Researcher: The target is a pentaxin from the sea squirt Ciona savignyi, possibly a single domain of it.

Target sequence: MTSNIDLNVDGSLVTAFVVYRLDSFPGGHEHFQNGLFGNDNFGWDKFVCFTTRKDLLISGVDSANKHIKLSTFLNTTNPSSIGTWKVLSVQWNVNAPGYSSVWYNGKLLARFSSYAVEADTKVALGDVSTFHNVPLNGAIGEFVMYRNRYITDSSMIKHHEYFMKKWKISE

Starting minibinder, 67 residues: MKVRVVIFDDNLSEDDLSLLKEALDVAEEKIIESVKVIEKDGEKFIRYRLRDEDGKIRTIDRPRKKD

What is the site like?

Modeller: It comprises a target strand from Ile140 to Arg147, a loop carrying Arg149, and a helix bearing His159, Tyr162 and Phe163. All structures and binding effects here are computed, not measured.

Researcher: The starting design is our reference. Binder Asp16 forms a salt bridge with target Arg149, Leu17 rests on Lys158, His159 and Tyr162, and Leu20 on Val144 and Phe163. Which way does affinity move with Asp16→Lys, Leu17→Val and Leu20→Asp?

Modeller: Sharply downward, as predicted, with no reliable pose. Lysine near Arg149 and aspartate against a hydrophobic patch are both plausible causes.

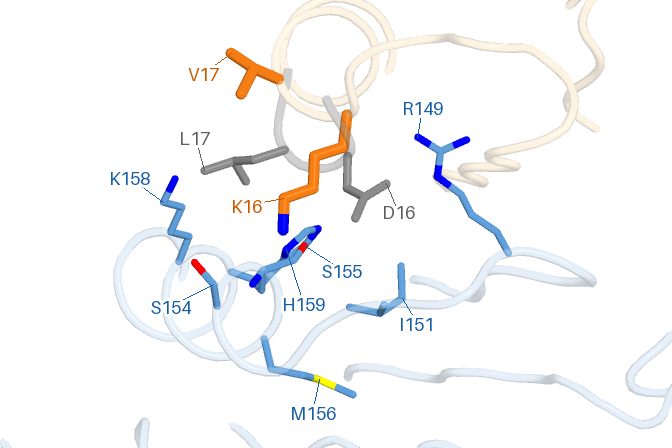
Asp16→Lys and Leu17→Val, overlaid on the reference pose near target Arg149 and His159, with old side chains gray, new ones orange and target residues blue. Dashes in these pictures mark polar contacts in a single prediction; a bond that most other predictions lack is treated as absent in the text.

Researcher: Binder Met1 touches the target's own Met1, and Arg4 pairs its backbone with target Phe143. Is the binder improved by Met1→Tyr, Arg4→Met and Leu20→Gln?

Modeller: It appears not; predicted binding worsens and the pose is uncertain. Again a polar residue replaces Leu20, which may suit Val144 and Phe163 poorly.

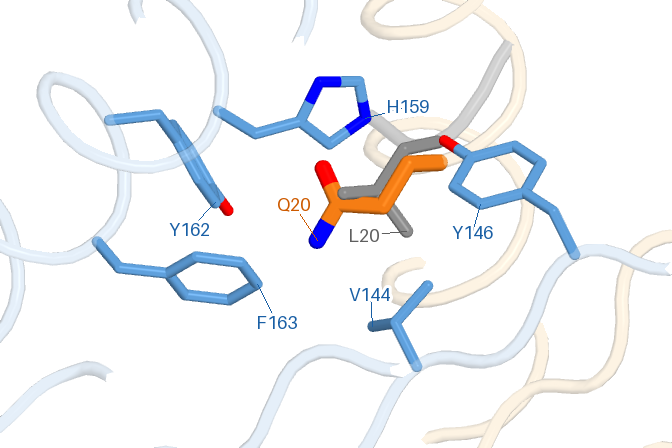
Leu20→Gln near target Val144 and Phe163.

Researcher: Binder Glu14 has a backbone hydrogen bond to target Arg149, and Lys21 lies against Tyr162. Do Met1→Val, Glu14→Tyr and Lys21→Tyr strengthen or weaken binding?

Modeller: They are predicted to weaken it. Without a dependable pose, the cause is unclear.

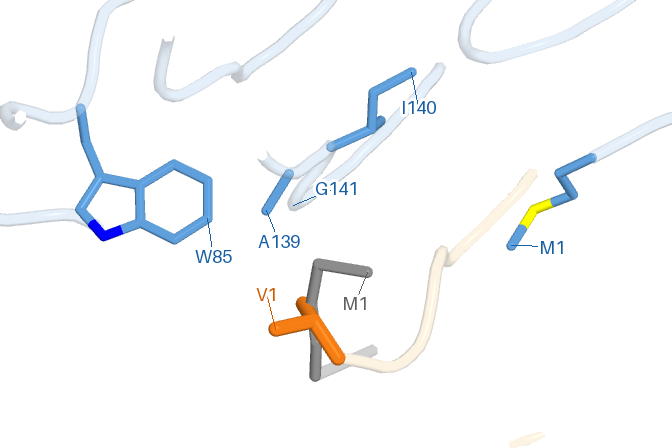
Met1→Val near target Met1 and Ile140.

Researcher: Binder Phe8 pairs its backbone with target Met145 and Arg147 and leans on Tyr146. Do Phe8→Tyr and Leu17→Phe leave affinity intact?

Modeller: No, predicted affinity drops steeply, and placement becomes uncertain. Both side chains grow, so either may crowd the interface.

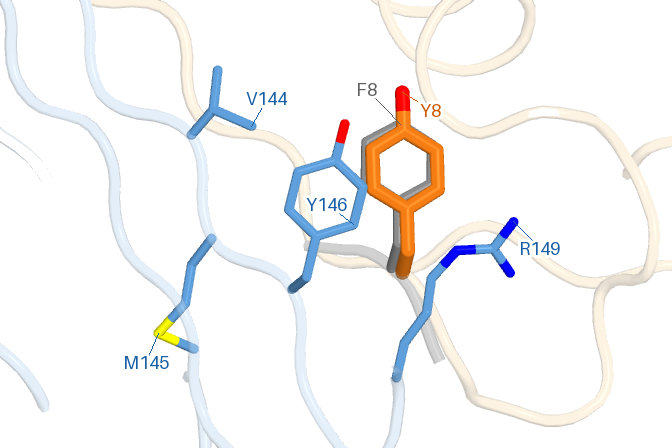
Phe8→Tyr near target Val144 and Tyr146.

Researcher: Binder Val6 makes backbone hydrogen bonds with target Phe143 and Met145. Evaluate Val6→Ala with Glu14→Asp: better, worse or equivalent?

Modeller: A better binder in the prediction, and the new reference. Asp14 keeps the bond to Arg149, but Ala6 only grazes Met145 and Leu20 loses Phe163, so the contacts don't explain the gain.

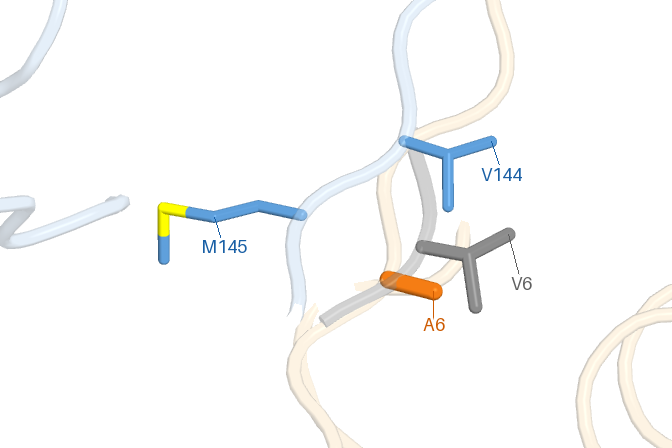
Val6→Ala beside target Val144 and Met145.

Researcher: Glu43 and Ile46, in the binder's third strand, have no lasting target contact. Tell me what Glu43→Lys and Ile46→Val do to affinity.

Modeller: They lower it in the model. Neither new residue reaches the target, yet backbone bonds shift along the first strand and Asp14 loses its bond to Arg149, suggesting an indirect effect.

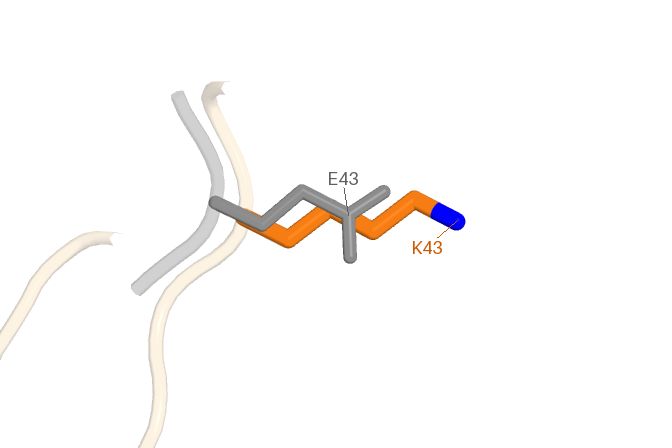
Glu43→Lys, with the reference overlaid on the mutant's pose and no target residue close enough to draw.

Researcher: In this reference, binder Ile7 pairs with target Met145, Phe8 just brushes Arg147, and Leu20 touches Val144. Where does affinity go with Ile7→Phe, Phe8→Leu and Leu20→Phe?

Modeller: Far downward, by prediction. Yet Phe7 meets target Leu7, Met145 and Arg147, Leu8 pairs with the strand, and Phe20 extends to His159, Tyr162 and Phe163. Wider contact need not mean better fit; the added rings may strain the packing.

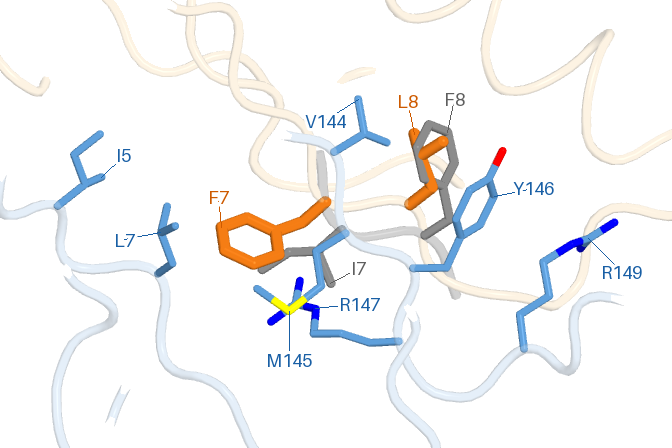
Ile7→Phe and Phe8→Leu near target Leu7, Met145 and Tyr146.

Researcher: Binder Leu12 hydrogen-bonds through its backbone to target Arg149, while Leu17 still sits on the target helix. Do Leu12→Met and Leu17→Phe improve the binder?

Modeller: Apparently not; computed binding is much worse, with no trustworthy pose. Both mutants carrying Phe17 fare badly, hinting that the ring fits poorly there, though neither isolates it.

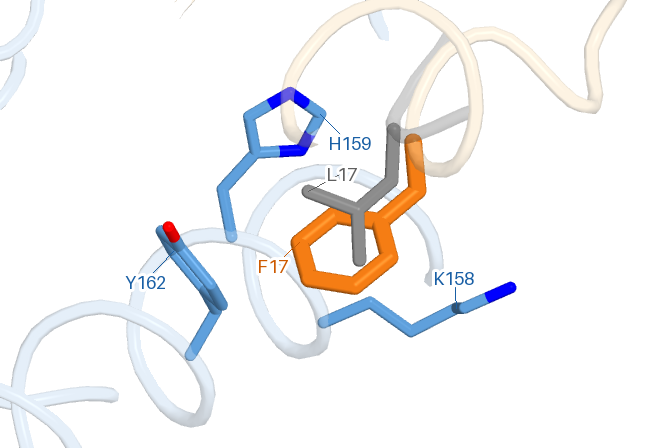
Leu17→Phe near target Lys158, His159 and Tyr162.

Researcher: Back at binder Ile7 and Phe8, beside target Met145 and Arg147, does Ile7→Pro with Phe8→Leu strengthen or weaken binding?

Modeller: It is predicted to weaken it greatly, leaving the pose unresolved. Proline lacks a backbone NH and distorts strands, so it probably disrupts pairing, although Leu8 may contribute.

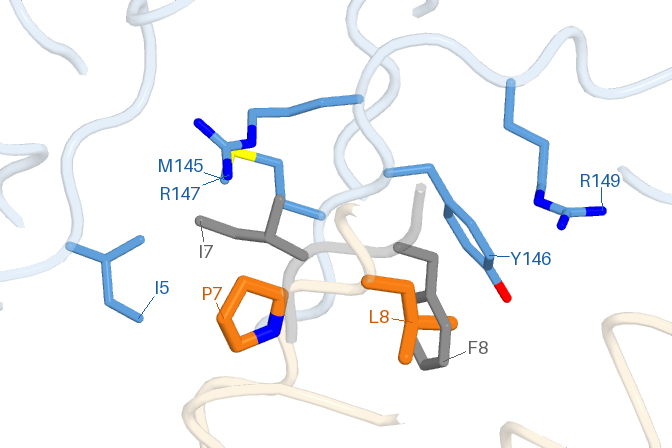
Ile7→Pro and Phe8→Leu near target Met145 and Arg147.

Researcher: Binder Leu12 has its backbone bond to Arg149, whereas Val26 in the helix and Lys30 in a loop make no steady target contact. Is affinity intact after Leu12→Asp, Val26→Leu and Lys30→Tyr?

Modeller: Predicted affinity actually rises substantially, so this becomes the reference. Asp12 hardly touches Arg149, and Leu26 and Tyr30 remain off the interface. Binder Arg4 gains a backbone bond to Gly141 and contact with Glu142, though it nears the like-charged Lys166, and Val5, Ile7 and Asp16 lose backbone bonds. The binder may seat differently, but no single mutation earns the credit.

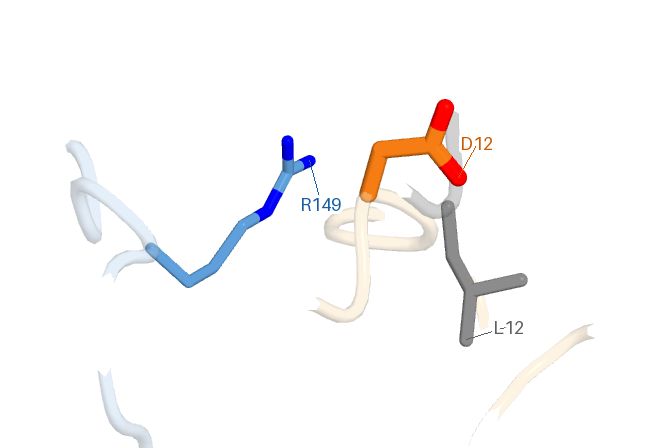
Leu12→Asp beside target Arg149.

Researcher: Binder Asn11 now has a backbone bond to target Arg149, and Asp14 a salt bridge with it. Is the mutant with Asn11→Asp and Asp14→Leu better, worse or equivalent?

Modeller: About equivalent in the model, so the reference stands. Both bonds go, as does Lys21's contact with Tyr162, while Arg4 gains a salt bridge with Glu142 that may compensate.

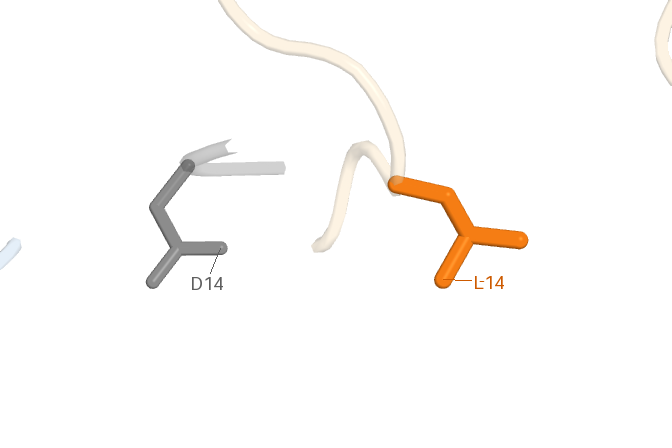
Asp14→Leu, with the reference overlaid on the mutant's pose and no target residue within drawing range.

Researcher: Binder Val3 touches target Ile140, Leu17 touches Lys158 and His159, and Leu24 covers Val144, Tyr162 and Phe163. What do Val3→Phe, Leu17→Ile and Leu24→Ile do to affinity?

Modeller: They lower predicted affinity considerably. Phe3 leaves Ile140, Ile17 shifts toward Tyr162, and Ile24 only skims the surface, while Arg4 loses its bond to Gly141. Isoleucine branches nearer the backbone than leucine, so shape may matter as much as hydrophobicity.

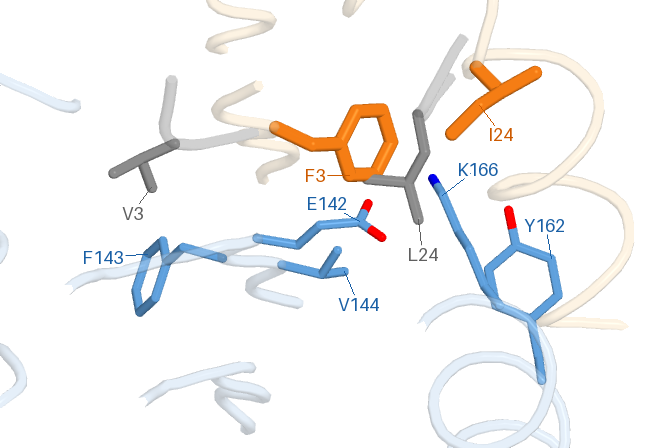
Val3→Phe and Leu24→Ile near target Glu142 and Tyr162, with the reference overlaid on the mutant's pose.

Researcher: Binder Ile7 contacts target Leu7, Phe143 and Met145, Asp12 grazes Arg149, and Ile32 has no steady target contact. Which way does affinity move with Ile7→Ala, Asp12→Val and Ile32→Val?

Modeller: Upward, the prediction says, making this the reference. Ala7 keeps only Met145, and Val32 stays clear of the target. Val12 and Asp10 gain backbone bonds to Arg149, Asp14 bonds to Ser155, and Arg4 forms a salt bridge with Glu142. A smaller residue at position 7 might let the strand and loop settle, though the mutations come together.

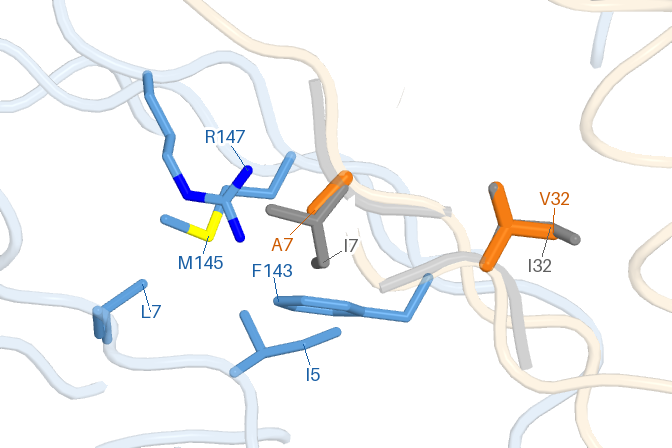
Ile7→Ala and Ile32→Val near target Ile5, Leu7 and Met145.

Researcher: Here binder Ala6 pairs with target Phe143 and Met145, and Leu24 nestles against Glu142, Val144, Tyr162 and Phe163. Is the binder improved by Ala6→Lys and Leu24→Phe?

Modeller: It appears not; predicted binding is far poorer and no clear pose emerges. Both larger residues may compete for room near Val144.

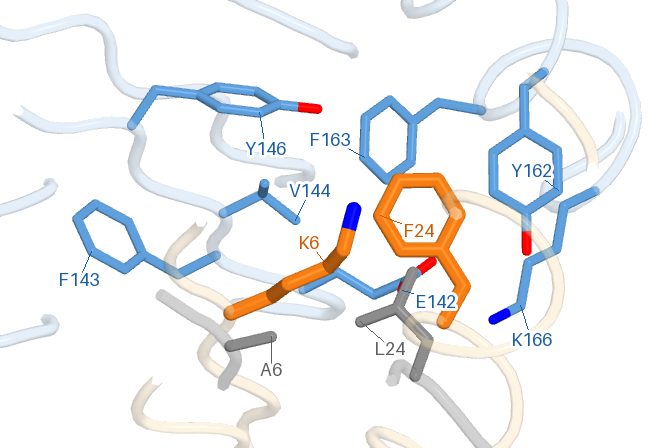
Ala6→Lys and Leu24→Phe near target Val144, Tyr162 and Phe163.

Researcher: Binder Phe8 now rests on target Val144 and Tyr146, its backbone paired with Met145 and Arg147. Does Phe8→Lys with Leu24→Phe strengthen or weaken binding?

Modeller: It is expected to weaken it severely, again without a settled pose. Lysine puts charge where a hydrophobic ring sat, but the recurring Phe24 could also be responsible.

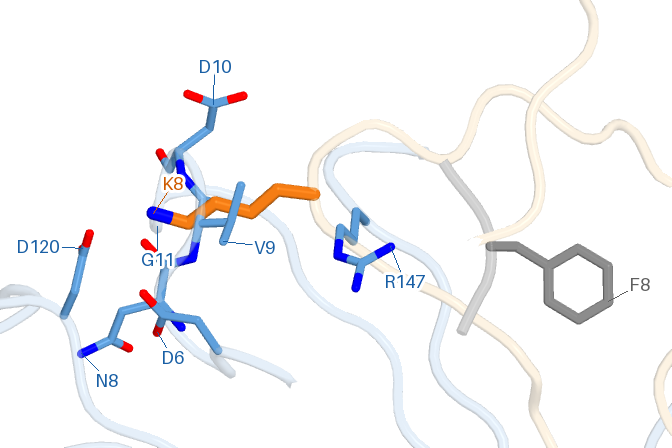
Phe8→Lys, overlaid on the reference pose, with target residues including Asp6, Asn8 and Arg147.

Researcher: Binder Ile31 touches target Ile5, and Phe8 sits as before. Do Phe8→Trp and Ile31→Tyr leave affinity intact?

Modeller: No, predicted affinity falls sharply. Trp8 keeps the strand pairing and packing, but Tyr31 loses Ile5, Asp10 and Asp14 lose their bonds to Arg149, and Asp14 releases Ser155. The larger ring may displace that loop, or the lost Ile5 contact may matter.

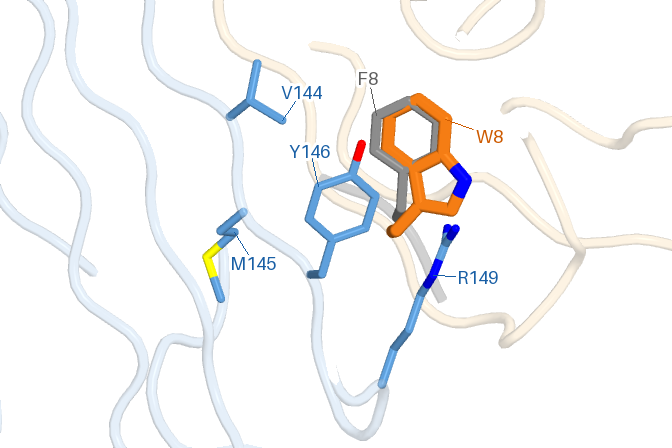
Phe8→Trp near target Tyr146 and Arg149.

Researcher: Which design is best overall, and what does this target want?

Modeller: The best is the mutant that introduces Ala7, Val12 and Val32, predicted to bind far better than the start.

Its sequence: MKVRVAAFDDNVSDDDLSLLKEALDLAEEYIVESVKVIEKDGEKFIRYRLRDEDGKIRTIDRPRKKD

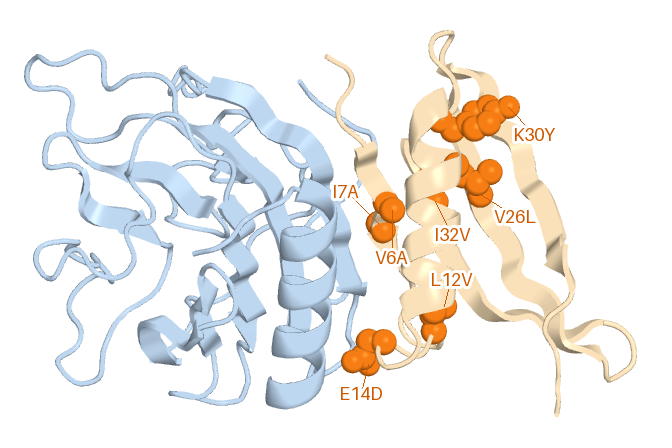
The final complex, with the target pale blue, the binder pale orange and side chains that differ from the start as orange spheres.

Modeller: Relative to the start, it carries Val6→Ala, Ile7→Ala, Leu12→Val, Glu14→Asp, Val26→Leu, Lys30→Tyr and Ile32→Val.

The predictions favor a binder strand whose positions 4, 6 and 8 pair with the target backbone from Gly141 to Arg147, with alanines at 6 and 7 and phenylalanine at 8. Leucines at 17, 20 and 24 cover target Val144 and the helix around Tyr162, while the aliphatic Val3, Val5 and Ile31 meet target Ile140, Phe143 and Ile5. Complementary charges line the edges: binder Arg4 with Glu142, Asp9 with Arg147, and Asp14 with Arg149, although that last bridge appears dispensable in one mutant. The loop backbone at positions 10 and 12 also holds Arg149.

The predictions disfavor proline in the pairing strand, polar residues at 20, added bulk at 6 or 7, and every replacement tried for Phe8 or the helix leucines. These mutations all come in combination, so each position's preference remains an inference.